User: The target is a DNA-binding MarR family transcriptional regulator from Acidobacteriaceae.

Target sequence: MAVLTKKQKTVHAKPERLAELAEFRFRLRRFLGFSETAAEAAGISAQQYQLLQVVAAVPEGSECSISYLAQRMLLRHNSAVELVDRAERSGLVRRVADVADHRRSLVEVTEQGNRVLTTLVEAHLAEIETEGPELLHALQQLISGRQSGKRNGTR

Starting minibinder: NLEEIERLIEVLEVLRAEFEEVLERIEGSDGPDNKALIRDVRQALDLIEDMLAVAAALQAAMEEEEAEEQQ

In silico complex, binder last:
């Protein structure tokens, strides 16, 4: 009567397990990609949104130079210059002279950039309230199947 | 929209705690297959942490702006 080990191994490798993994990975991609979705809704590129996030979240004691942005965004310096130029033309950021250090320009978020960033944060709230729990549920289903036989259910 | 930013922070903090709890369960169960799941869950946590940093910065900026306007 006790041949549970063979059946459990067979069930673990079968289409139900693959479907649960596929669902988890789909939800993960959606969760990780909501910044792009929100940026599109606001009419800006995903990189523009990432730029705004980095400029807005500069830690105290750090100053937001183009070199800083390139490092934080993992961009080549030329790419960071081009991104800042485009964002400046769109009115999202501006360059300011560093009066304490003439060898560099700093980047600041404009009032328009702050309004766009706030709108994007509001769009993220709507997505996170939906997609966060869905991702968590898919992960819990996947983990529950791995442990199999235990009653950890949502009754 | 300071209220919505505060709501976002609250939602993110709850999600972070739930994902951290799941991560702890995965780490405690051992197995080579767990490495991929740990990496995936850490990706989600990294995004949550990044969003919390942005939301906190916006909250601080809005609170400072309000205080200056009241002076």
């Amino acid at each position: 009567m006790a041949v549970l080990t063979k059946k459990q191994k067979t069930v673990h490798a079968k289409p139900e397990r693959l479907a649960e993994l596929a669902e988890f990975r789909f939800r993960l991609r959606r969760f990780l990609g909501f910044s792009e979705t929100a940026a599109e809704a606001a009419g800006i590129s995903a990189q523009q949104y990432q730029l705004l996030q980095v400029v807005a979240a500069v830690p105290e004691g750090s100053e937001c130079s183009i070199s800083y942005l390139a490092q934080r965004m993992l961009l080549r310096h030329n790419s960071a210059v081009e991104l800042v130029d485009r964002a400046e033309r769109s009115g999202l950021v501006r360059r300011v002279a560093d009066v304490a250090d003439h060898r560099r320009s700093l980047v600041e978020v404009t009032e328009q950039g702050n309004r766009v960033l706030t709108t994007l944060v509001e769009a993220h709230l709507a997505e996170i309230e939906t997609e966060g729990p869905e991702l968590l549920h898919a992960l819990q289903q996947l983990i529950s199947g791995r442990q199999s036989g235990k009653r950890n259910g949502t009754r | 929209n300071l209220e919505e930013i505060e709501r976002l922070i609250e939602v993110l903090e709850v999600l972070r705690a739930e994902f951290e709890e799941v991560l702890e369960r995965i780490e405690g169960s051992d197995g080579p297959d767990n490495k991929a799941l740990i990496r995936d869950v850490r990706q989600a946590l990294d995004l949550i942490e990044d969003m919390l940093a942005v939301a906190a910065a916006l909250q601080a900026a809005m609170e400072e702006e309000e205080a200056e306007e009241q002076q």

Every structure and effect discussed here comes from computational prediction, not measurement.

The first mutant combines D33F and Q43N in the binder's second helix, where D33 grazes target R146 and Q43 rests on target L32. Does the pair compromise recognition?

Expert: Yes, predicted recognition is severely compromised, and the starting design remains the baseline. The mutant has no reliable placement on the target, so its contacts cannot be read. Losing an acid near R146 or shortening the side chain against L32 could each be responsible.

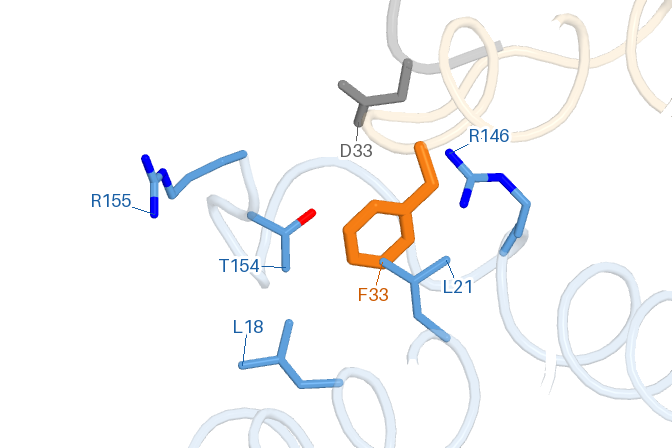
D33F with target L18, L21 and R146, with the old side chain gray, the new one orange and target residues blue. In every panel, a dashed line is a polar contact in that particular model; the description keeps to bonds found in a majority of the models.

User: Binder R42, in helix 2, has no consistent target contact. Would swapping the baseline for R42T improve our hit?

Expert: No, it is a major predicted setback, with no dependable binding pose. The contacts don't explain this, though a β-branched threonine may destabilize the helix.

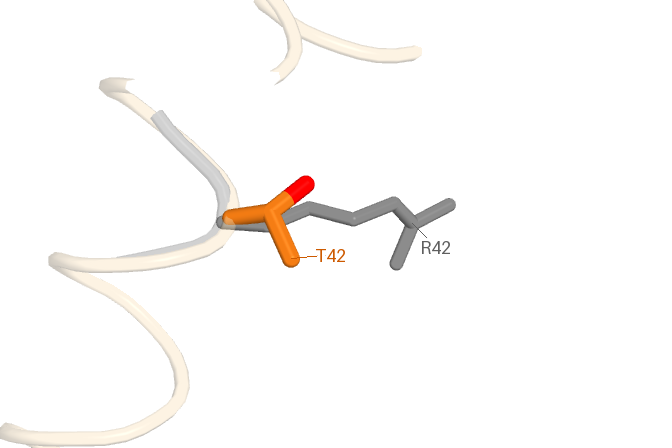
R42T laid onto the baseline's pose, with no target residue close enough to draw.

User: Binder A36, also in helix 2, just brushes target R25. Does A36E bring about stronger binding?

Expert: Yes, stronger binding is predicted, and A36E joins the baseline. The glutamate still only brushes R25, but opposite charges attract without tight packing, which may account for the gain.

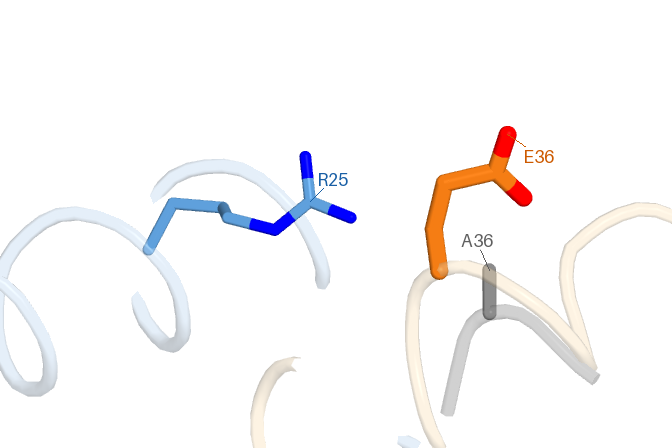
A36E beside target R25.

User: In helix 1, binder F19 lies against target L135, L136 and L139. In helix 2, binder L37 meets target F24, L142 and R146. Do F19N and L37V compromise recognition?

Expert: Yes, modelled recognition suffers badly, and no trustworthy pose emerges. Both mutations take nonpolar bulk away from a largely hydrophobic surface, a plausible cause, though their effects cannot be separated.

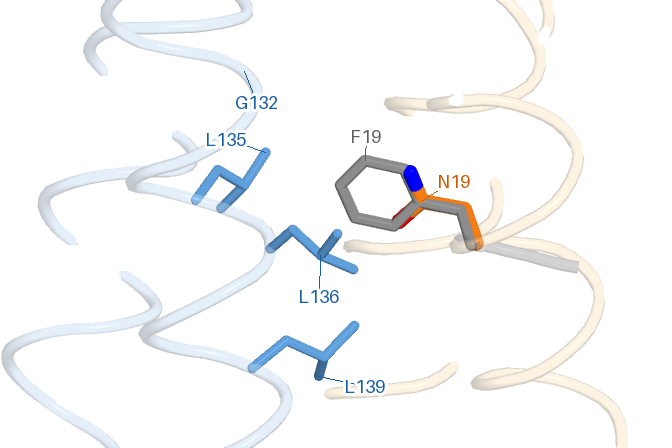
F19N laid onto the baseline's pose, with target G132, L135, L136 and L139.

User: Binder G31, in the loop between the helices, skims target R146. Would switching to G31E improve our hit?

Expert: No, it is computed to be a lateral change, so the baseline stays. The glutamate also only skims R146, while binder L37 trades that residue for target L139. The added charge apparently finds no firm partner.

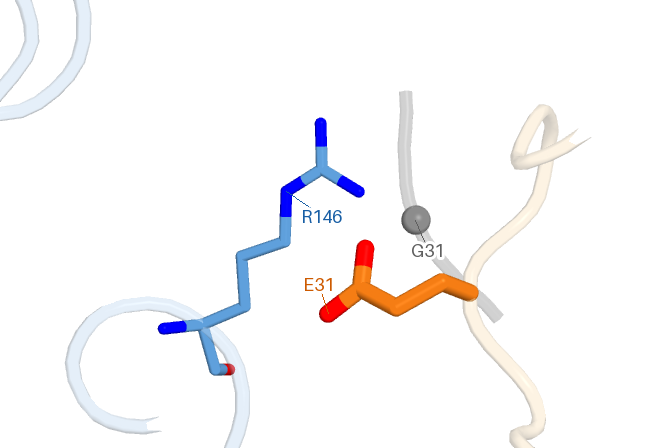
G31E near target R146.

User: Binder L12, in helix 1, makes marginal contact with target I128, as G31 does with target R146. Does L12T together with G31E strengthen binding?

Expert: Yes, predicted binding is much stronger, and both mutations enter the baseline. Binder T12 settles against target L125, and E31 grazes target K150. Elsewhere, binder I5 meets target E122, the backbone of binder D33 hydrogen-bonds to target R146, and binder L37 again moves from R146 to L139. Binder E4 also no longer sits near the like-charged target E122.

Since G31E alone is neutral, L12T seems to drive the gain, by itself or in concert with it. The smaller side chain may let helix 1 seat better.

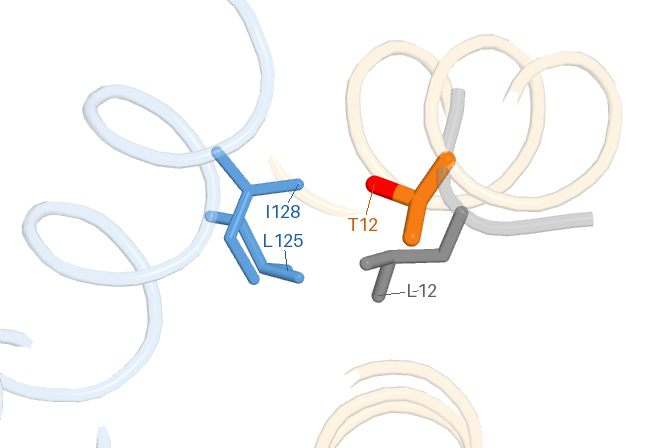
L12T with target L125 and I128.

User: Neither binder S29, in the loop, nor A61, in helix 2, keeps in contact with the target. Do S29E and A61Q compromise recognition?

Expert: No, predicted recognition is unaffected, and neither is kept. Binder E29 hydrogen-bonds to target Q147, and Q61 lightly touches target N114. Such peripheral polar contacts may do little more than replace contacts with water.

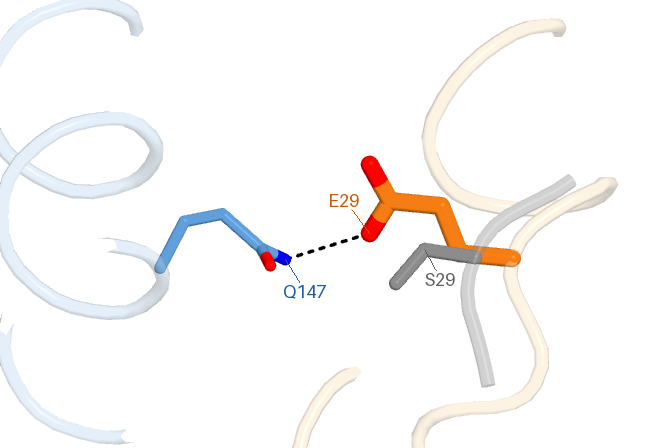
S29E beside target Q147.

User: Binder V11, in helix 1, leans on target E129. Would trading the baseline for V11Y be an improvement?

Expert: No, the prediction is a sideways move. The tyrosine leans on the same residue, which binder L8 now reaches too, while binder L15 loses target P133. The ring seems to rearrange the packing without bettering it.

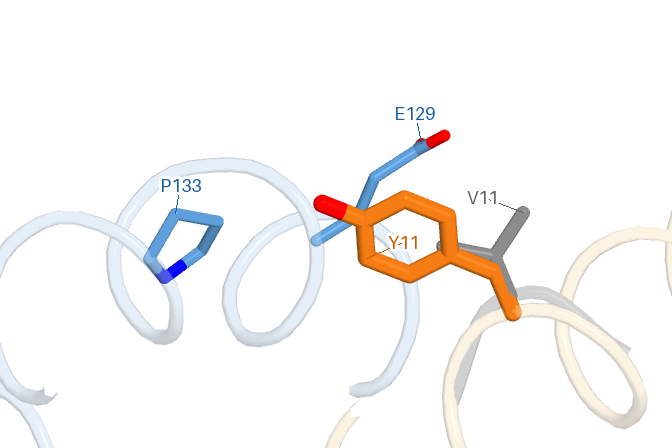
V11Y with target E129 and P133.

User: Binder E4, in helix 1, now has no regular partner, while M51, in helix 2, nestles among target V121, H124, L125 and I128. Do E4R and M51L bring about stronger binding?

Expert: No, expected binding matches the baseline, which stands. Binder R4 forms a salt bridge with target E122, and L51 loses I128 but keeps the rest. A gain and a loss may cancel, or both may be minor.

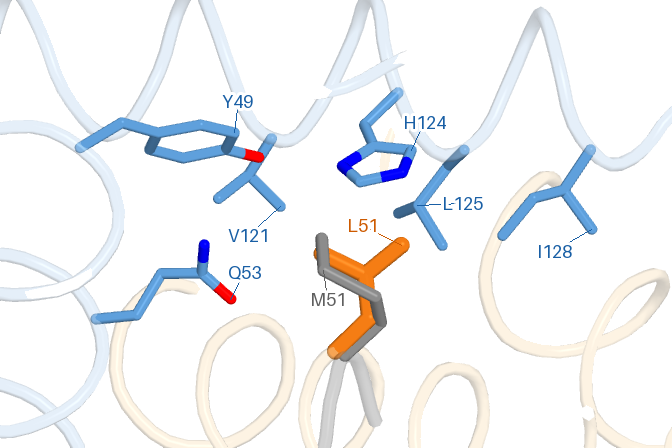
M51L among target V121, H124, L125 and I128.

User: Binder I48, in helix 2, sits against target F31. Does I48Y compromise recognition?

Expert: Yes, recognition is predicted to be worse. The tyrosine keeps F31 and adds target I128, which binder L15 also picks up, so lost contacts are not the explanation. Perhaps a large ring with a hydroxyl fits this nonpolar spot poorly.

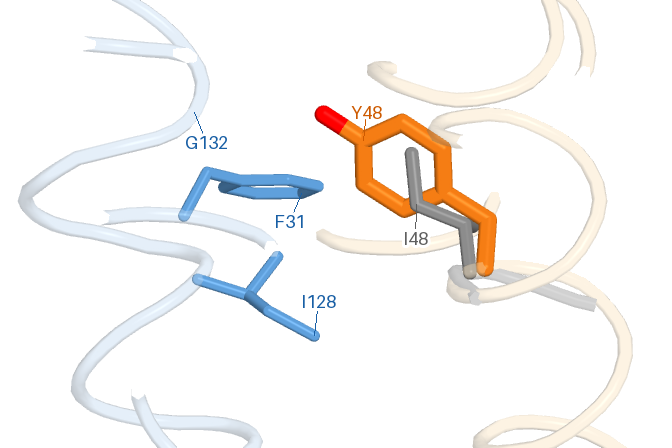
I48Y with target F31, I128 and G132.

User: One turn away, binder A44 also touches target F31. Would adopting A44I improve our hit?

Expert: No, it is a lateral change in the predictions, and alanine stays. Isoleucine keeps F31 and reaches target L28 and L135, while binder L8 gains target E129. There appears to be room for more hydrophobic bulk, but no reward for it.

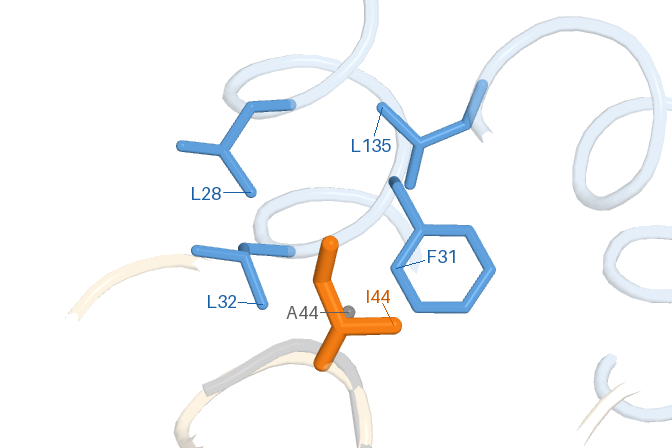
A44I among target L28, F31, L32 and L135.

User: In helix 2, binder D50 has no lasting target contact, and M51 touches target V121, H124, L125 and I128. Do D50P and M51L give stronger binding?

Expert: No, modelled binding weakens sharply. The binder shifts, with P50 grazing target Q53 and L51 missing I128. Binder L8, L15 and V22 gain contacts, but V11 leaves target E129, A44 leaves target F31, and the backbone hydrogen bond to target R146 goes. Because M51L is tolerated alongside E4R, proline is the likelier culprit: it lacks the backbone NH a helix needs and tends to kink it.

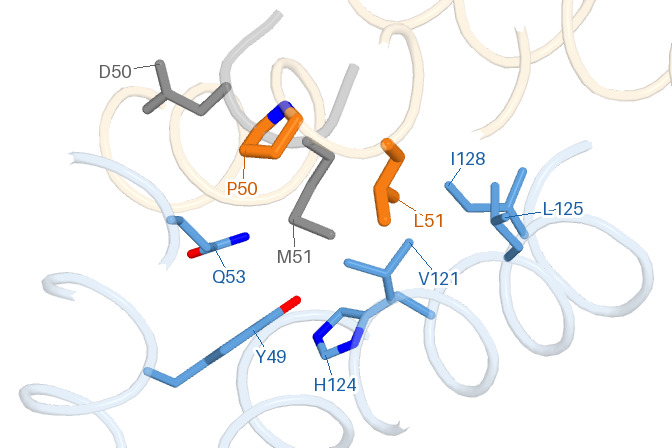
M51L and D50P with target Q53, V121, H124, L125 and I128.

User: Binder T12 rests on target L125, and L58, late in helix 2, on target L117 and V121. Do T12M and L58F compromise recognition?

Expert: Yes, computed recognition falls steeply. Binder M12 touches target L125 and I128, F58 exchanges target V121 for T118, V54 moves from target L117 to V121, and L8 gains target E129. Both substitutions add bulk and may disturb how the helices seat, but neither can be blamed alone.

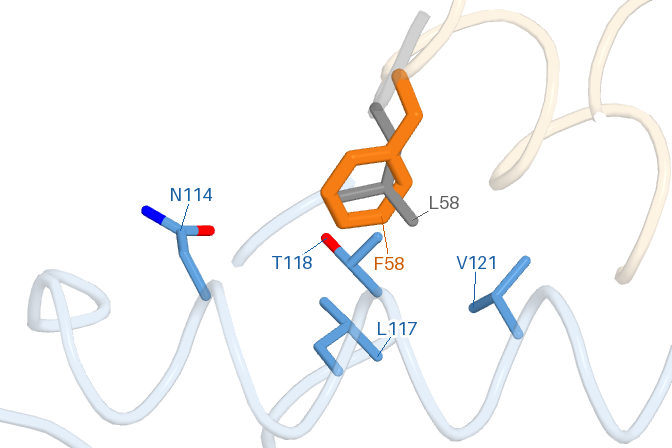
L58F with target N114, L117, T118 and V121.

User: Binder E18, in helix 1, lies along target L136. Would replacing the baseline with E18K improve our hit?

Expert: No, the two are predicted to be about level. Lysine keeps the L136 contact, though binder D33 loses its backbone hydrogen bond to target R146. The contact with leucine probably uses the side chain's carbon stem, so either charge serves.

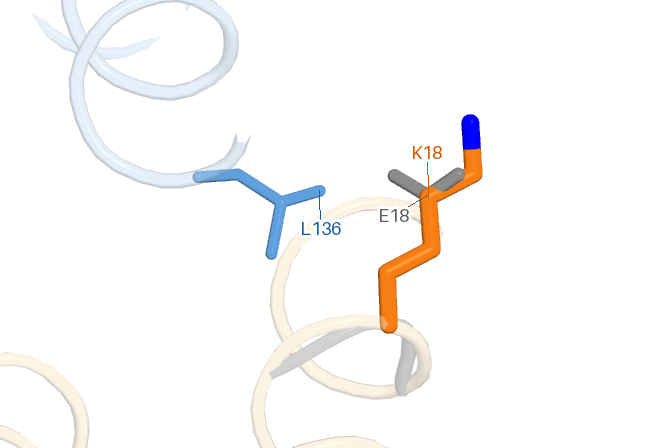
E18K against target L136.

User: In helix 2, binder D33 makes that backbone bond to target R146, and A55 only just reaches target V121 and L125. Do D33E and A55L bring about stronger binding?

Expert: No, predicted binding is far weaker. Binder E33 forms salt bridges with target R17 and R146, L55 presses on V121 and L125, and V54 gains V121 too. However, binder I5, V11 and L15 lose target E122, E129 and P133, respectively. The leucine may wedge helix 1 away, or the new bridges may tug the binder out of place.

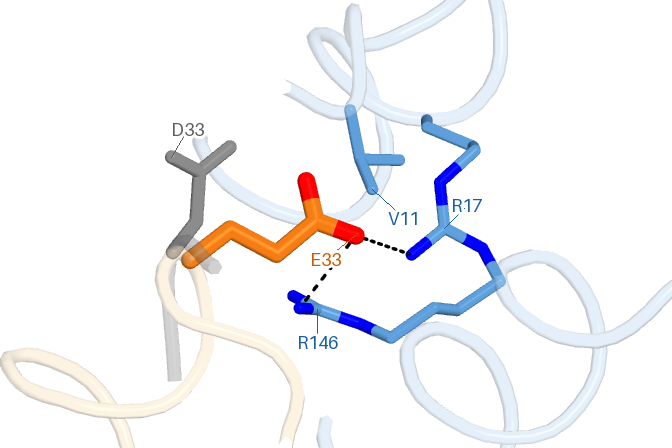
D33E with target V11, R17 and R146, the old binder laid onto the new pose.

User: Binder V22, in helix 1, contacts target L139. Does V22A compromise recognition?

Expert: No, modelled recognition is essentially unchanged, and the baseline is retained. Alanine still reaches L139, suggesting that valine's extra bulk is dispensable. Target R146 gains contact with binder E31 and loses its bond to the D33 backbone.

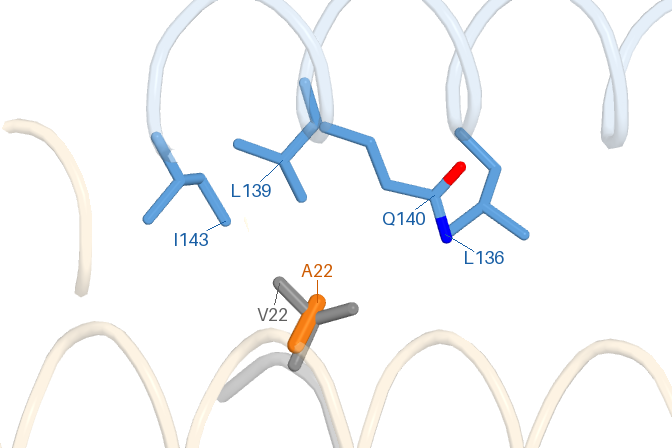
V22A with target L136, L139, Q140 and I143.

User: Which design is best overall, and what does this target want from a binder?

Expert: The best carries L12T, G31E and A36E. It is predicted to bind far better than the start, with a confidently modelled interface.

Final sequence: NLEEIERLIEVTEVLRAEFEEVLERIEGSDEPDNKELIRDVRQALDLIEDMLAVAAALQAAMEEEEAEEQQ

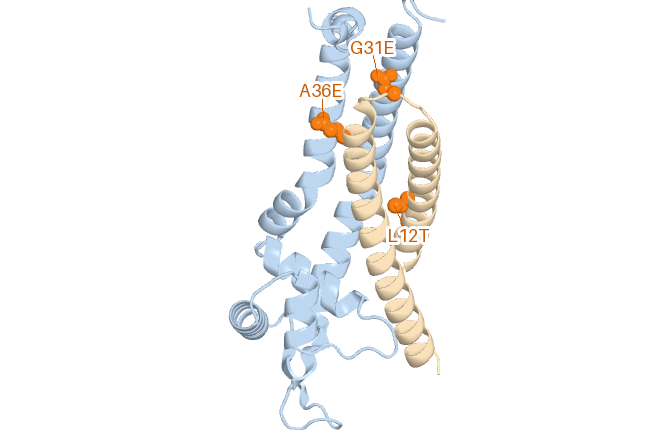
The final complex, target pale blue and binder pale orange, with side chains that differ from the start as orange spheres.

The predictions favor a hydrophobic face spread over both binder helices. F19 covers target L135, L136 and L139; L37 meets target F24 and L139; A44, L47 and I48 gather around target F31; and M51 and L58 line the target helix from L117 to I128. Fit seems to count for more than bulk: the binder does best with a small threonine at 12, prefers isoleucine to tyrosine at 48, and gains nothing from the enlargements at 11 or 44.

Around that face, they favor complementary polar groups. In the final model, binder E36 and D40 form salt bridges with target R25, binder R7 pairs with target E129, and binder N34 and the D33 backbone hydrogen-bond to target R146. Binder position 18 tolerates either charge, and 22 accepts alanine.

They disfavor poor helix formers in helix 2 even away from the interface, as with threonine at 42 and probably proline at 50. Judging only from paired mutations, it also looks best to avoid shrinking binder F19 and L37, enlarging T12, A55 and L58, or replacing D33 and Q43. New contacts alone do not ensure better predicted binding, especially when they displace existing ones.